# Designing a minibinder against a DUF1285 domain-containing protein

The target was a DUF1285 domain-containing protein from Gammaproteobacteria.

Target sequence: MNEASDTGGSLEELLGQVPDRHHALSGKDGVLSVNGRHPAPLDQWQPDYCGDIDMAISSDGTWYHEGVMIKRPELWQLFAGILRREADDEYYLVTPVEKCRVDVALHPLIITDVQLHEAGENAQLLAVLNAGGAFPVGPDYPLKLEEKAGGAAYIDLPHGLSALCSRAAWYRLVDLASDDHSIISGGAKFFLG

Starting binder: DAERERLLEIMKQMMIKGEGPTEEVLQEVKDAMRAAGGKSLILDLFKALKDDDELFERMVRSQ

Predicted structure:
Amino acid sequence: MNEASDTGGSLEELLGQVPDRHHALSGKDGVLSVNGRHPAPLDQWQPDYCGDIDMAISSDGTWYHEGVMIKRPELWQLFAGILRREADDEYYLVTPVEKCRVDVALHPLIITDVQLHEAGENAQLLAVLNAGGAFPVGPDYPLKLEEKAGGAAYIDLPHGLSALCSRAAWYRLVDLASDDHSIISGGAKFFLG
Amino acid sequence: DAERERLLEIMKQMMIKGEGPTEEVLQEVKDAMRAAGGKSLILDLFKALKDDDELFERMVRSQ
Repeated sequence: MNEASDTGGSLEELLGQVPDRHHALSGKDGVLSVNGRHPAPLDQWQPDYCGDIDMAISSDGTWYHEGVMIKRPELWQLFAGILRREADDEYYLVTPVEKCRVDVALHPLIITDVQLHEAGENAQLLAVLNAGGAFPVGPDYPLKLEEKAGGAAYIDLPHGLSALCSRAAWYRLVDLASDDHSIISGGAKFFLG
Repeated sequence: DAERERLLEIMKQMMIKGEGPTEEVLQEVKDAMRAAGGKSLILDLFKALKDDDELFERMVRSQ
């Protein structure tokens, strides 16, 4: 049941306001599923390995097939919803019947926007993803810094995935930080370097 | 054909709607792939969607 507050409401209300592309990642956390939809049970699938396919995700989050950019966002977003990093640190597109390895240069997903809600110790930063959905920065999704991207922030995600701030999102995040280069979210404090 | 359309609907249910079909349906898909000698459903689906705008629109729309 929605419990309205004047300035953004509960975490569930905030996450419900972000466009929800359930297959991208929004339903993987159950807690973030405001409508009670059950996410695809990607973790339950242990299919046969079908080999490599010539798909690659570059360090800026661009998808390629056979070296050609996949320009239609809805197309690569569809396949991002079945992406999984496994214990061998390789990335796979996974269905119940097969999994195929794809190349990922750095991080498979991109934080395209950051949104700060509330202030002080109640502040909640949301990381909005290129594949759809958002994740609440805090103890469950802490900001980490990526040396290979000039210290830009990333978060780890379900299914072994991760999302790196785009340049624009990173600059916005830095602008939101306090004078000591920190940001408070979800009751935790993170230093941006 | 009709078998291709069934496979696309199952993939739509899994990838877009977030609802998995039953285990029996999944086994049916595995058996059909094995009988057809196909190498990768994922790659075949990607190529079909990349090259066929009408198919892509049917796949991603909820109508």

Every structure and binding effect described here was computed, and none was measured.

## The binder's helices and the target's loops

Round 1 made three substitutions in the binder, p.Lys12Arg/p.Leu41Ser/p.Phe56Leu. Lys12 had no lasting contact with the target, Leu41 made a backbone hydrogen bond to target Glu98, and Phe56 lay against target Arg72, Glu74 and Leu75. The model expected binding to hold, so the starting design remained the running best. Arg12 stayed clear of the target, Ser41 kept the backbone bond and added another hydrogen bond to Glu98, and Leu56 covered the same residues as phenylalanine had. Preserving those contacts may explain the even result.

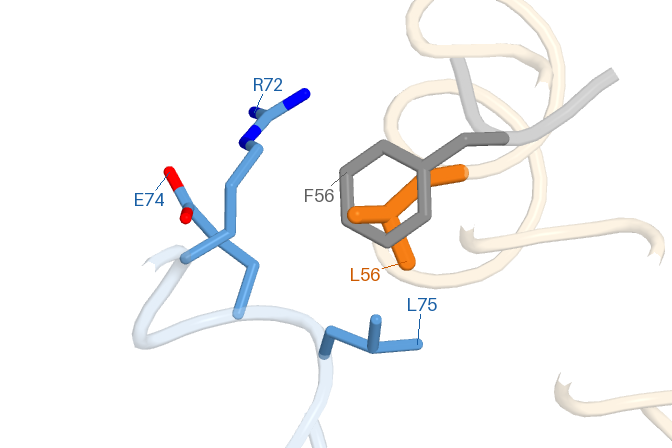
The p.Phe56Leu site beside target Arg72, Glu74 and Leu75, with the old side chain in gray, the new one in orange and target residues in blue. Each close-up shows one of several predicted models, with close polar atoms joined by dashes; some don't hold up in repeat predictions, and the text doesn't count them.

Round 2 tried p.Gly18Tyr in helix 1, where the glycine only grazed target His38, Pro39 and Ala40. The variant was predicted to be a stronger binder and became the running best. Tyr18 settled against that loop and reached target Pro41 too. An aromatic ring offers a broad face to proline rings and small nonpolar groups, and it probably filled space that glycine had left empty. Elsewhere, some contacts were traded, with binder Met15 moving from target Leu78 to Thr95.

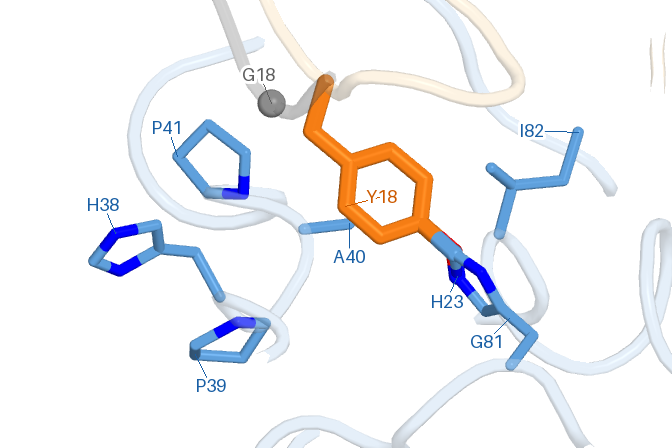
The p.Gly18Tyr site with target His38, Pro39, Ala40 and Pro41, the old binder overlaid on the new pose.

Round 3 combined p.Ile16Val/p.Lys39Glu/p.Val60Gln. Ile16 touched target Leu78 and made a backbone hydrogen bond to target Arg37, while Lys39 and Val60 brushed target Glu98 and Leu78, respectively. The predicted outcome was a loss against the running best. None of the new residues held a steady contact. Less nonpolar cover for Leu78 could have hurt, as could a negative charge near Glu98, but the effects could not be separated.

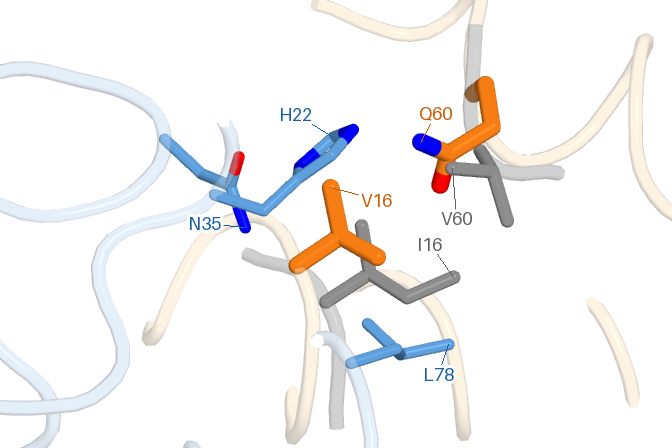
The p.Ile16Val and p.Val60Gln sites with target His22, Asn35 and Leu78.

## Helices 3 and 4

Round 4 brought p.Ile42Met/p.Asp53Val/p.Phe56Tyr. Ile42 nestled among target Phe79, Leu93, Thr95 and Glu98, with a backbone hydrogen bond to the last. Asp53 formed a salt bridge with target Arg72, next to the patch under Phe56. Computed binding was far weaker, and the variant was dropped. The model could not place this binder reliably, so there were no new contacts to read. Valine cannot form a salt bridge, and flexible methionine may fit a pocket differently from branched isoleucine, but no single cause could be identified.

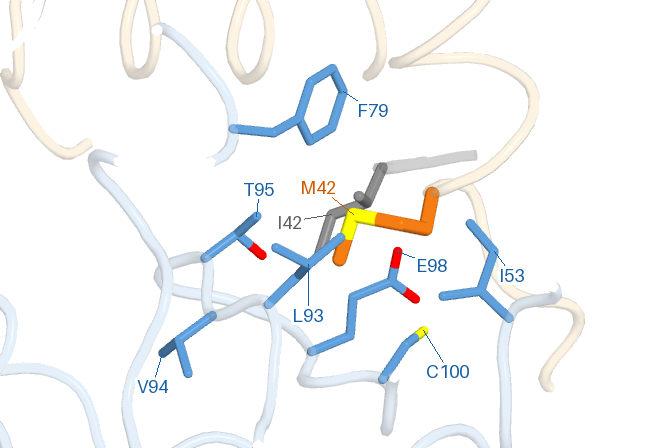
The p.Ile42Met site with target Phe79, Leu93, Thr95 and Glu98.

Round 5 tested p.Leu43Ser/p.Phe46Thr/p.Phe56Trp. Leu43 rested on target Ile53 and His65, Phe46 sat among target Met55, His65, Ile70, Leu75 and Phe79, and Phe56 was still on its patch at Arg72. Binding probably deteriorated sharply, by the model's estimate. Ser43 hydrogen-bonded to His65 and Trp56 kept the old partners, but Thr46 no longer reached Met55 or Leu75, and the pose shifted. Small, polar side chains plausibly left this hydrophobic pocket underfilled, although the tryptophan could have contributed.

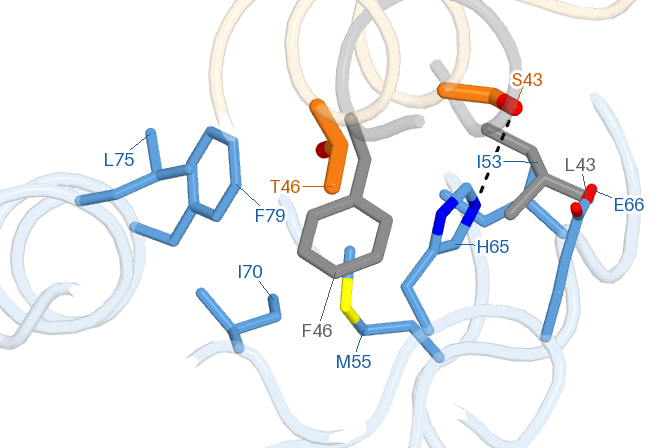
The p.Phe46Thr and p.Leu43Ser sites with target Ile53, Met55, His65, Ile70, Leu75 and Phe79.

Round 6 took p.Phe56Trp alone, replacing the ring that met target Arg72, Glu74 and Leu75. The model expected binding to fall, though less steeply than in round 5, and the running best stood. Trp56 touched the same residues, yet the binder shifted and its Met14 lost target Pro96 and Val97. Since leucine had been tolerated in round 1, the site seemed to accept a smaller side chain more readily than a bulkier one.

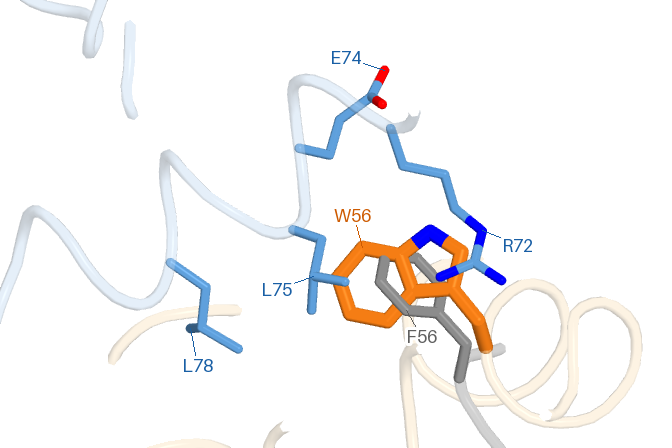
The p.Phe56Trp site with target Arg72, Glu74, Leu75 and Leu78.

## Around the target's Val97 and Leu78

Round 7 introduced p.Leu7Lys early in helix 1, where the leucine had no regular partner on the target. The variant came out as a stronger predicted binder and was carried forward. Lys7 lay against target Val97 in a shifted pose. Binder Ile10 gained target Pro96 and Val97, and Met11 gained Thr95, while Met14 and Met15 gave up some contacts. Lysine's long carbon chain can cover a nonpolar residue while its charge stays in water. With no salt bridge seen, the benefit may have come from the reseating of helix 1.

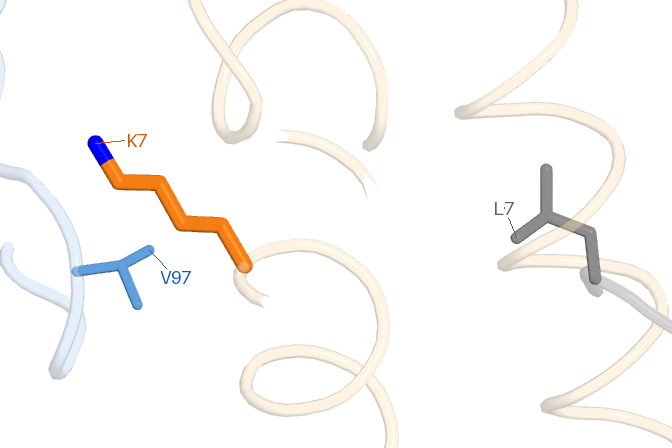
The p.Leu7Lys site with target Val97, the old binder overlaid on the new pose.

Round 8 made p.Glu19Gln, at a residue whose backbone hydrogen-bonded to target Arg37. The computed outcome was a wash, and the substitution was not kept. Gln19 leaned on target Leu78 instead, so one modest contact may simply have replaced another.

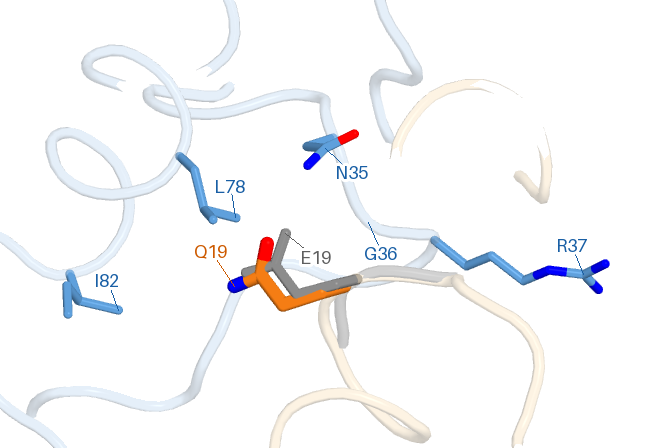
The p.Glu19Gln site with target Arg37, Leu78 and Ile82.

Round 9 tried p.Met59Phe in helix 4, where the methionine touched target Leu78. The calculation gave tighter binding, making this the running best. Phe59 had the same partner, and binder Tyr18 lost a contact with target Trp45, so the contacts alone did not explain the gain. A rigid ring may cover the leucine better than a flexible chain does.

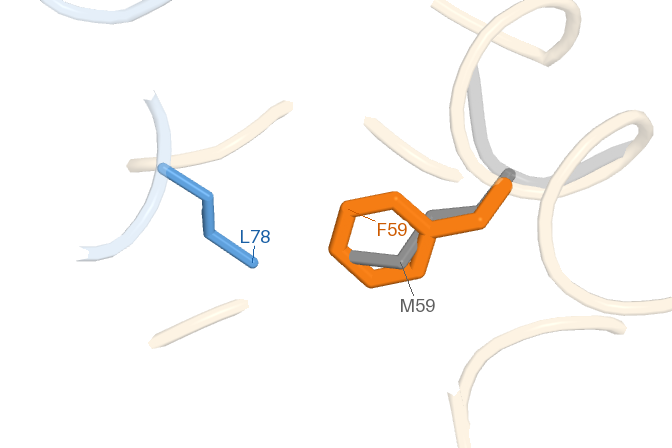
The p.Met59Phe site with target Leu78.

Round 10 combined p.Glu19Gln/p.Leu26Ala/p.Phe56Leu. Glu19 was then contacting target Arg37 and Leu78, Leu26 in helix 2 had no persistent target contact, and Phe56 still met target Arg72, Glu74 and Leu75. Modelled binding probably improved, and all three were carried forward. Gln19 only skimmed its neighbours, Ala26 stayed off the target, Leu56 kept the same partners, and binder Tyr18 regained target Trp45. The substitutions at 19 and 56 had appeared in neutral rounds, but on different backgrounds, so the credit could not go to Ala26 alone.

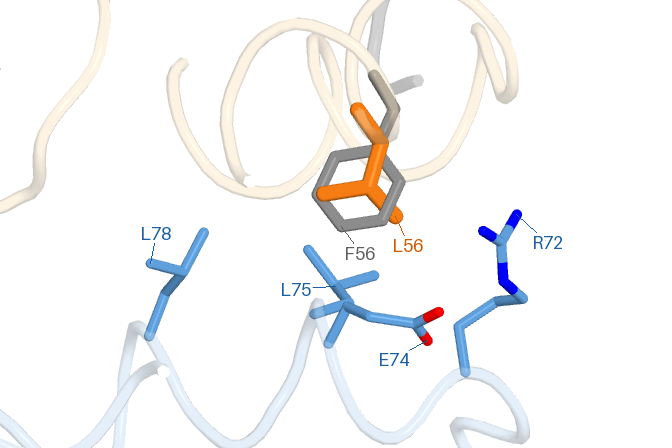
The p.Phe56Leu site with target Arg72, Glu74, Leu75 and Leu78.

## The Phe46 pocket and the surrounding surface

Round 11 tested p.Lys17Glu/p.Phe46Leu/p.Asp53Asn. Lys17 lightly touched target His38, Phe46 filled its pocket, and Asp53 paired with target Arg72. The model expected binding to fall steeply, and the set was discarded. Glu17 had no steady contact, Leu46 lost target Ile70, and Asn53 met Arg72 through a hydrogen bond in place of the salt bridge. The pose also moved, taking binder Lys7 and Ile10 off target Val97. A looser pocket and a lost charge pair were both plausible causes.

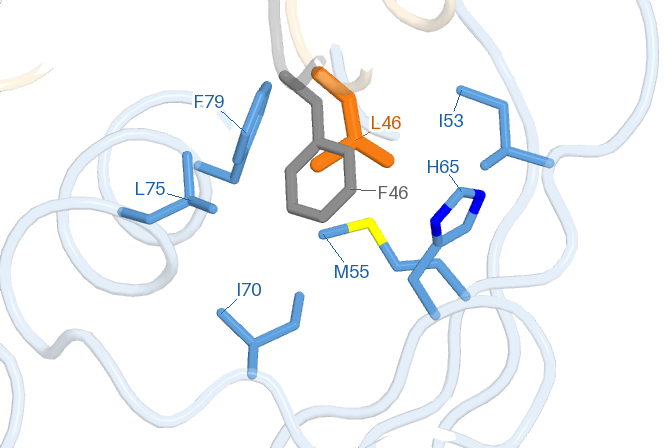
The p.Phe46Leu site with target Met55, His65, Ile70, Leu75 and Phe79.

Round 12 made p.Val60Ala, trimming a side chain that rested on target Glu74. Set against the running best, the variant was an equivalent binder in the prediction and was not adopted. Ala60 still reached Glu74, suggesting that valine's extra methyl groups added little.

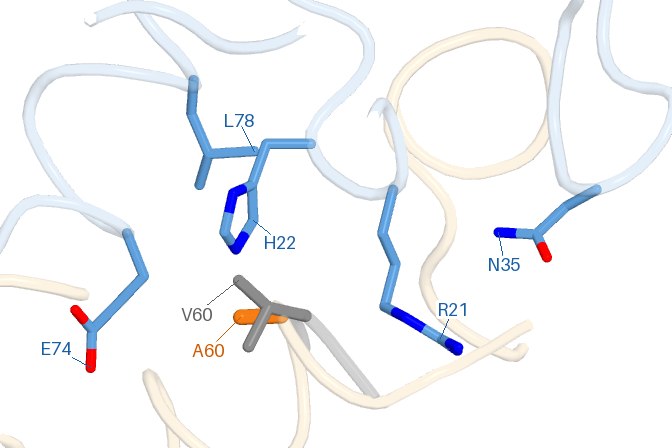
The p.Val60Ala site with target Arg21, Glu74 and Leu78.

Round 13 brought p.Tyr18Leu/p.Leu41Phe/p.Phe46Leu. Tyr18 spanned target His38 through Pro41 and Trp45, Leu41 made its backbone bond to target Glu98, and Phe46 occupied its pocket. The predicted outcome was a loss, leaving the running best in place. Leu18 gained a backbone hydrogen bond with His38 but lost Pro39. Phe41 added contact with target Val97 and Glu98, and Leu46 fell short of target Met55 and Ile70. Shrinking two aromatic residues may have cost useful surface, though neither change was isolated.

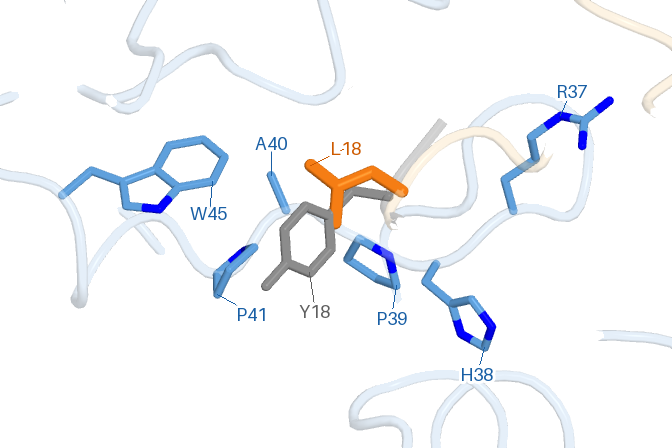
The p.Tyr18Leu site with target His38, Pro39, Ala40, Pro41 and Trp45.

## Helix 1 and the start of helix 3

Round 14 tried p.Gln19Phe, where the glutamine made only glancing contact with target Arg37 and Leu78. Computed binding was essentially unaltered, so Gln19 stayed. Phe19 lay against target Leu78 and Ile82, but the added hydrophobic contact brought no evident benefit. The position appeared to be permissive.

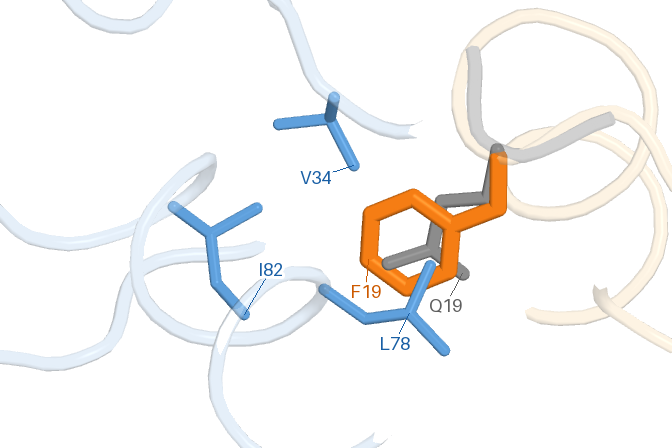
The p.Gln19Phe site with target Val34, Leu78 and Ile82, the old binder overlaid on the new pose.

Round 15 tested p.Leu41Phe alone, at the residue bonded through its backbone to target Glu98. According to the model, binding probably deteriorated a great deal, and Leu41 was retained. Phe41 kept that bond and pressed against target Thr95 and Glu98, but the binder shifted, and its Lys7 and Ile10 came off target Val97. The ring may have crowded helix 1 out of position. The milder loss in round 13, which included this substitution, suggested that its cost depended on the other residues present.

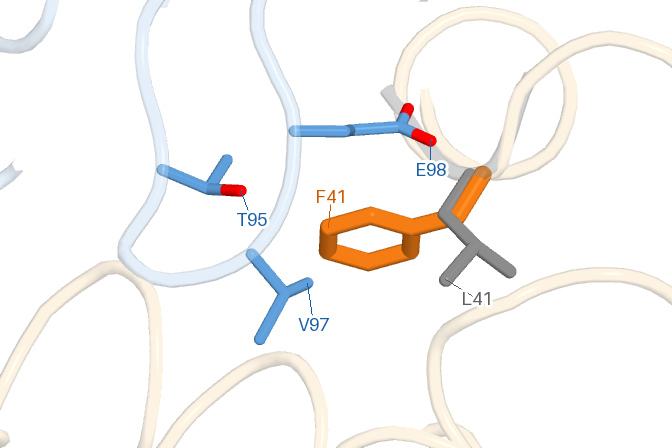
The p.Leu41Phe site with target Thr95, Val97 and Glu98.

Round 16 made p.Tyr18Arg, replacing the ring that covered target His38 through Pro41 and Trp45. The model expected binding to fall by a wide margin, so the tyrosine stayed. Arg18 touched His38 and Pro41 and hydrogen-bonded to the backbone of Pro39, but lost Ala40 and Trp45. A flexible, charged side chain was probably a poor match for this largely nonpolar surface, even with the new bond.

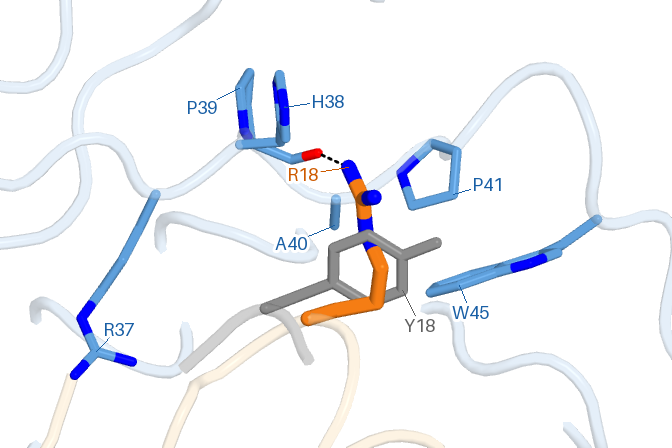
The p.Tyr18Arg site with target His38, Pro39, Ala40, Pro41 and Trp45.

Round 17 tried p.Met11Leu, where the methionine lay on target Thr95 and Val97. The variant was predicted to be an equivalent binder and was not kept. Leu11 held the same contacts, so either medium-sized hydrophobic side chain seemed to serve.

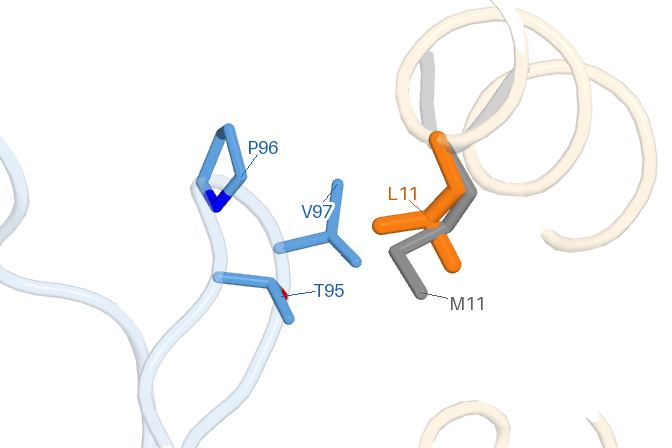
The p.Met11Leu site with target Thr95, Pro96 and Val97.

## The whole interface

The best design overall came from round 10 and carried p.Leu7Lys/p.Gly18Tyr/p.Glu19Gln/p.Leu26Ala/p.Phe56Leu/p.Met59Phe. It was predicted to bind far better than the starting design, with a confidently modelled interface.

Final binder: DAERERKLEIMKQMMIKYQGPTEEVAQEVKDAMRAAGGKSLILDLFKALKDDDELLERFVRSQ

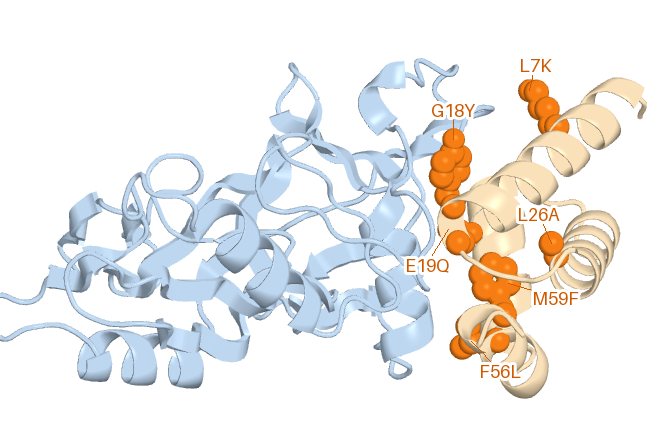
The final complex, with the target in pale blue, the binder in pale orange and side chains that differ from the start as orange spheres.

The predictions favored a hydrophobic core on binder helix 3, with Ile42 against target Phe79, Leu93 and Thr95, and Phe46 among target Met55, His65, Ile70, Leu75 and Phe79. Beside it, binder Ser40 and the backbones of residues 41 and 42 hydrogen-bonded to target Glu98, and binder Asp53 paired with target Arg72. Every variant that changed Ile42, Phe46 or Asp53 had weaker predicted binding, although each also carried other substitutions.

On helix 1, the predictions favored tyrosine at 18 for the target's His38 to Pro41 loop and Trp45, and lysine at 7, which joined Ile10, Met11 and Met14 along target Thr95 to Val97. On helix 4, they favored phenylalanine at 59 over target Leu78, and leucine or phenylalanine at 56. There was latitude at binder positions 11 and 19, and for alanine at 60. The choices to avoid, by these predictions, were arginine at 18, phenylalanine at 41, tryptophan at 56 and, less certainly, a smaller side chain at 46 or a neutral one at 53.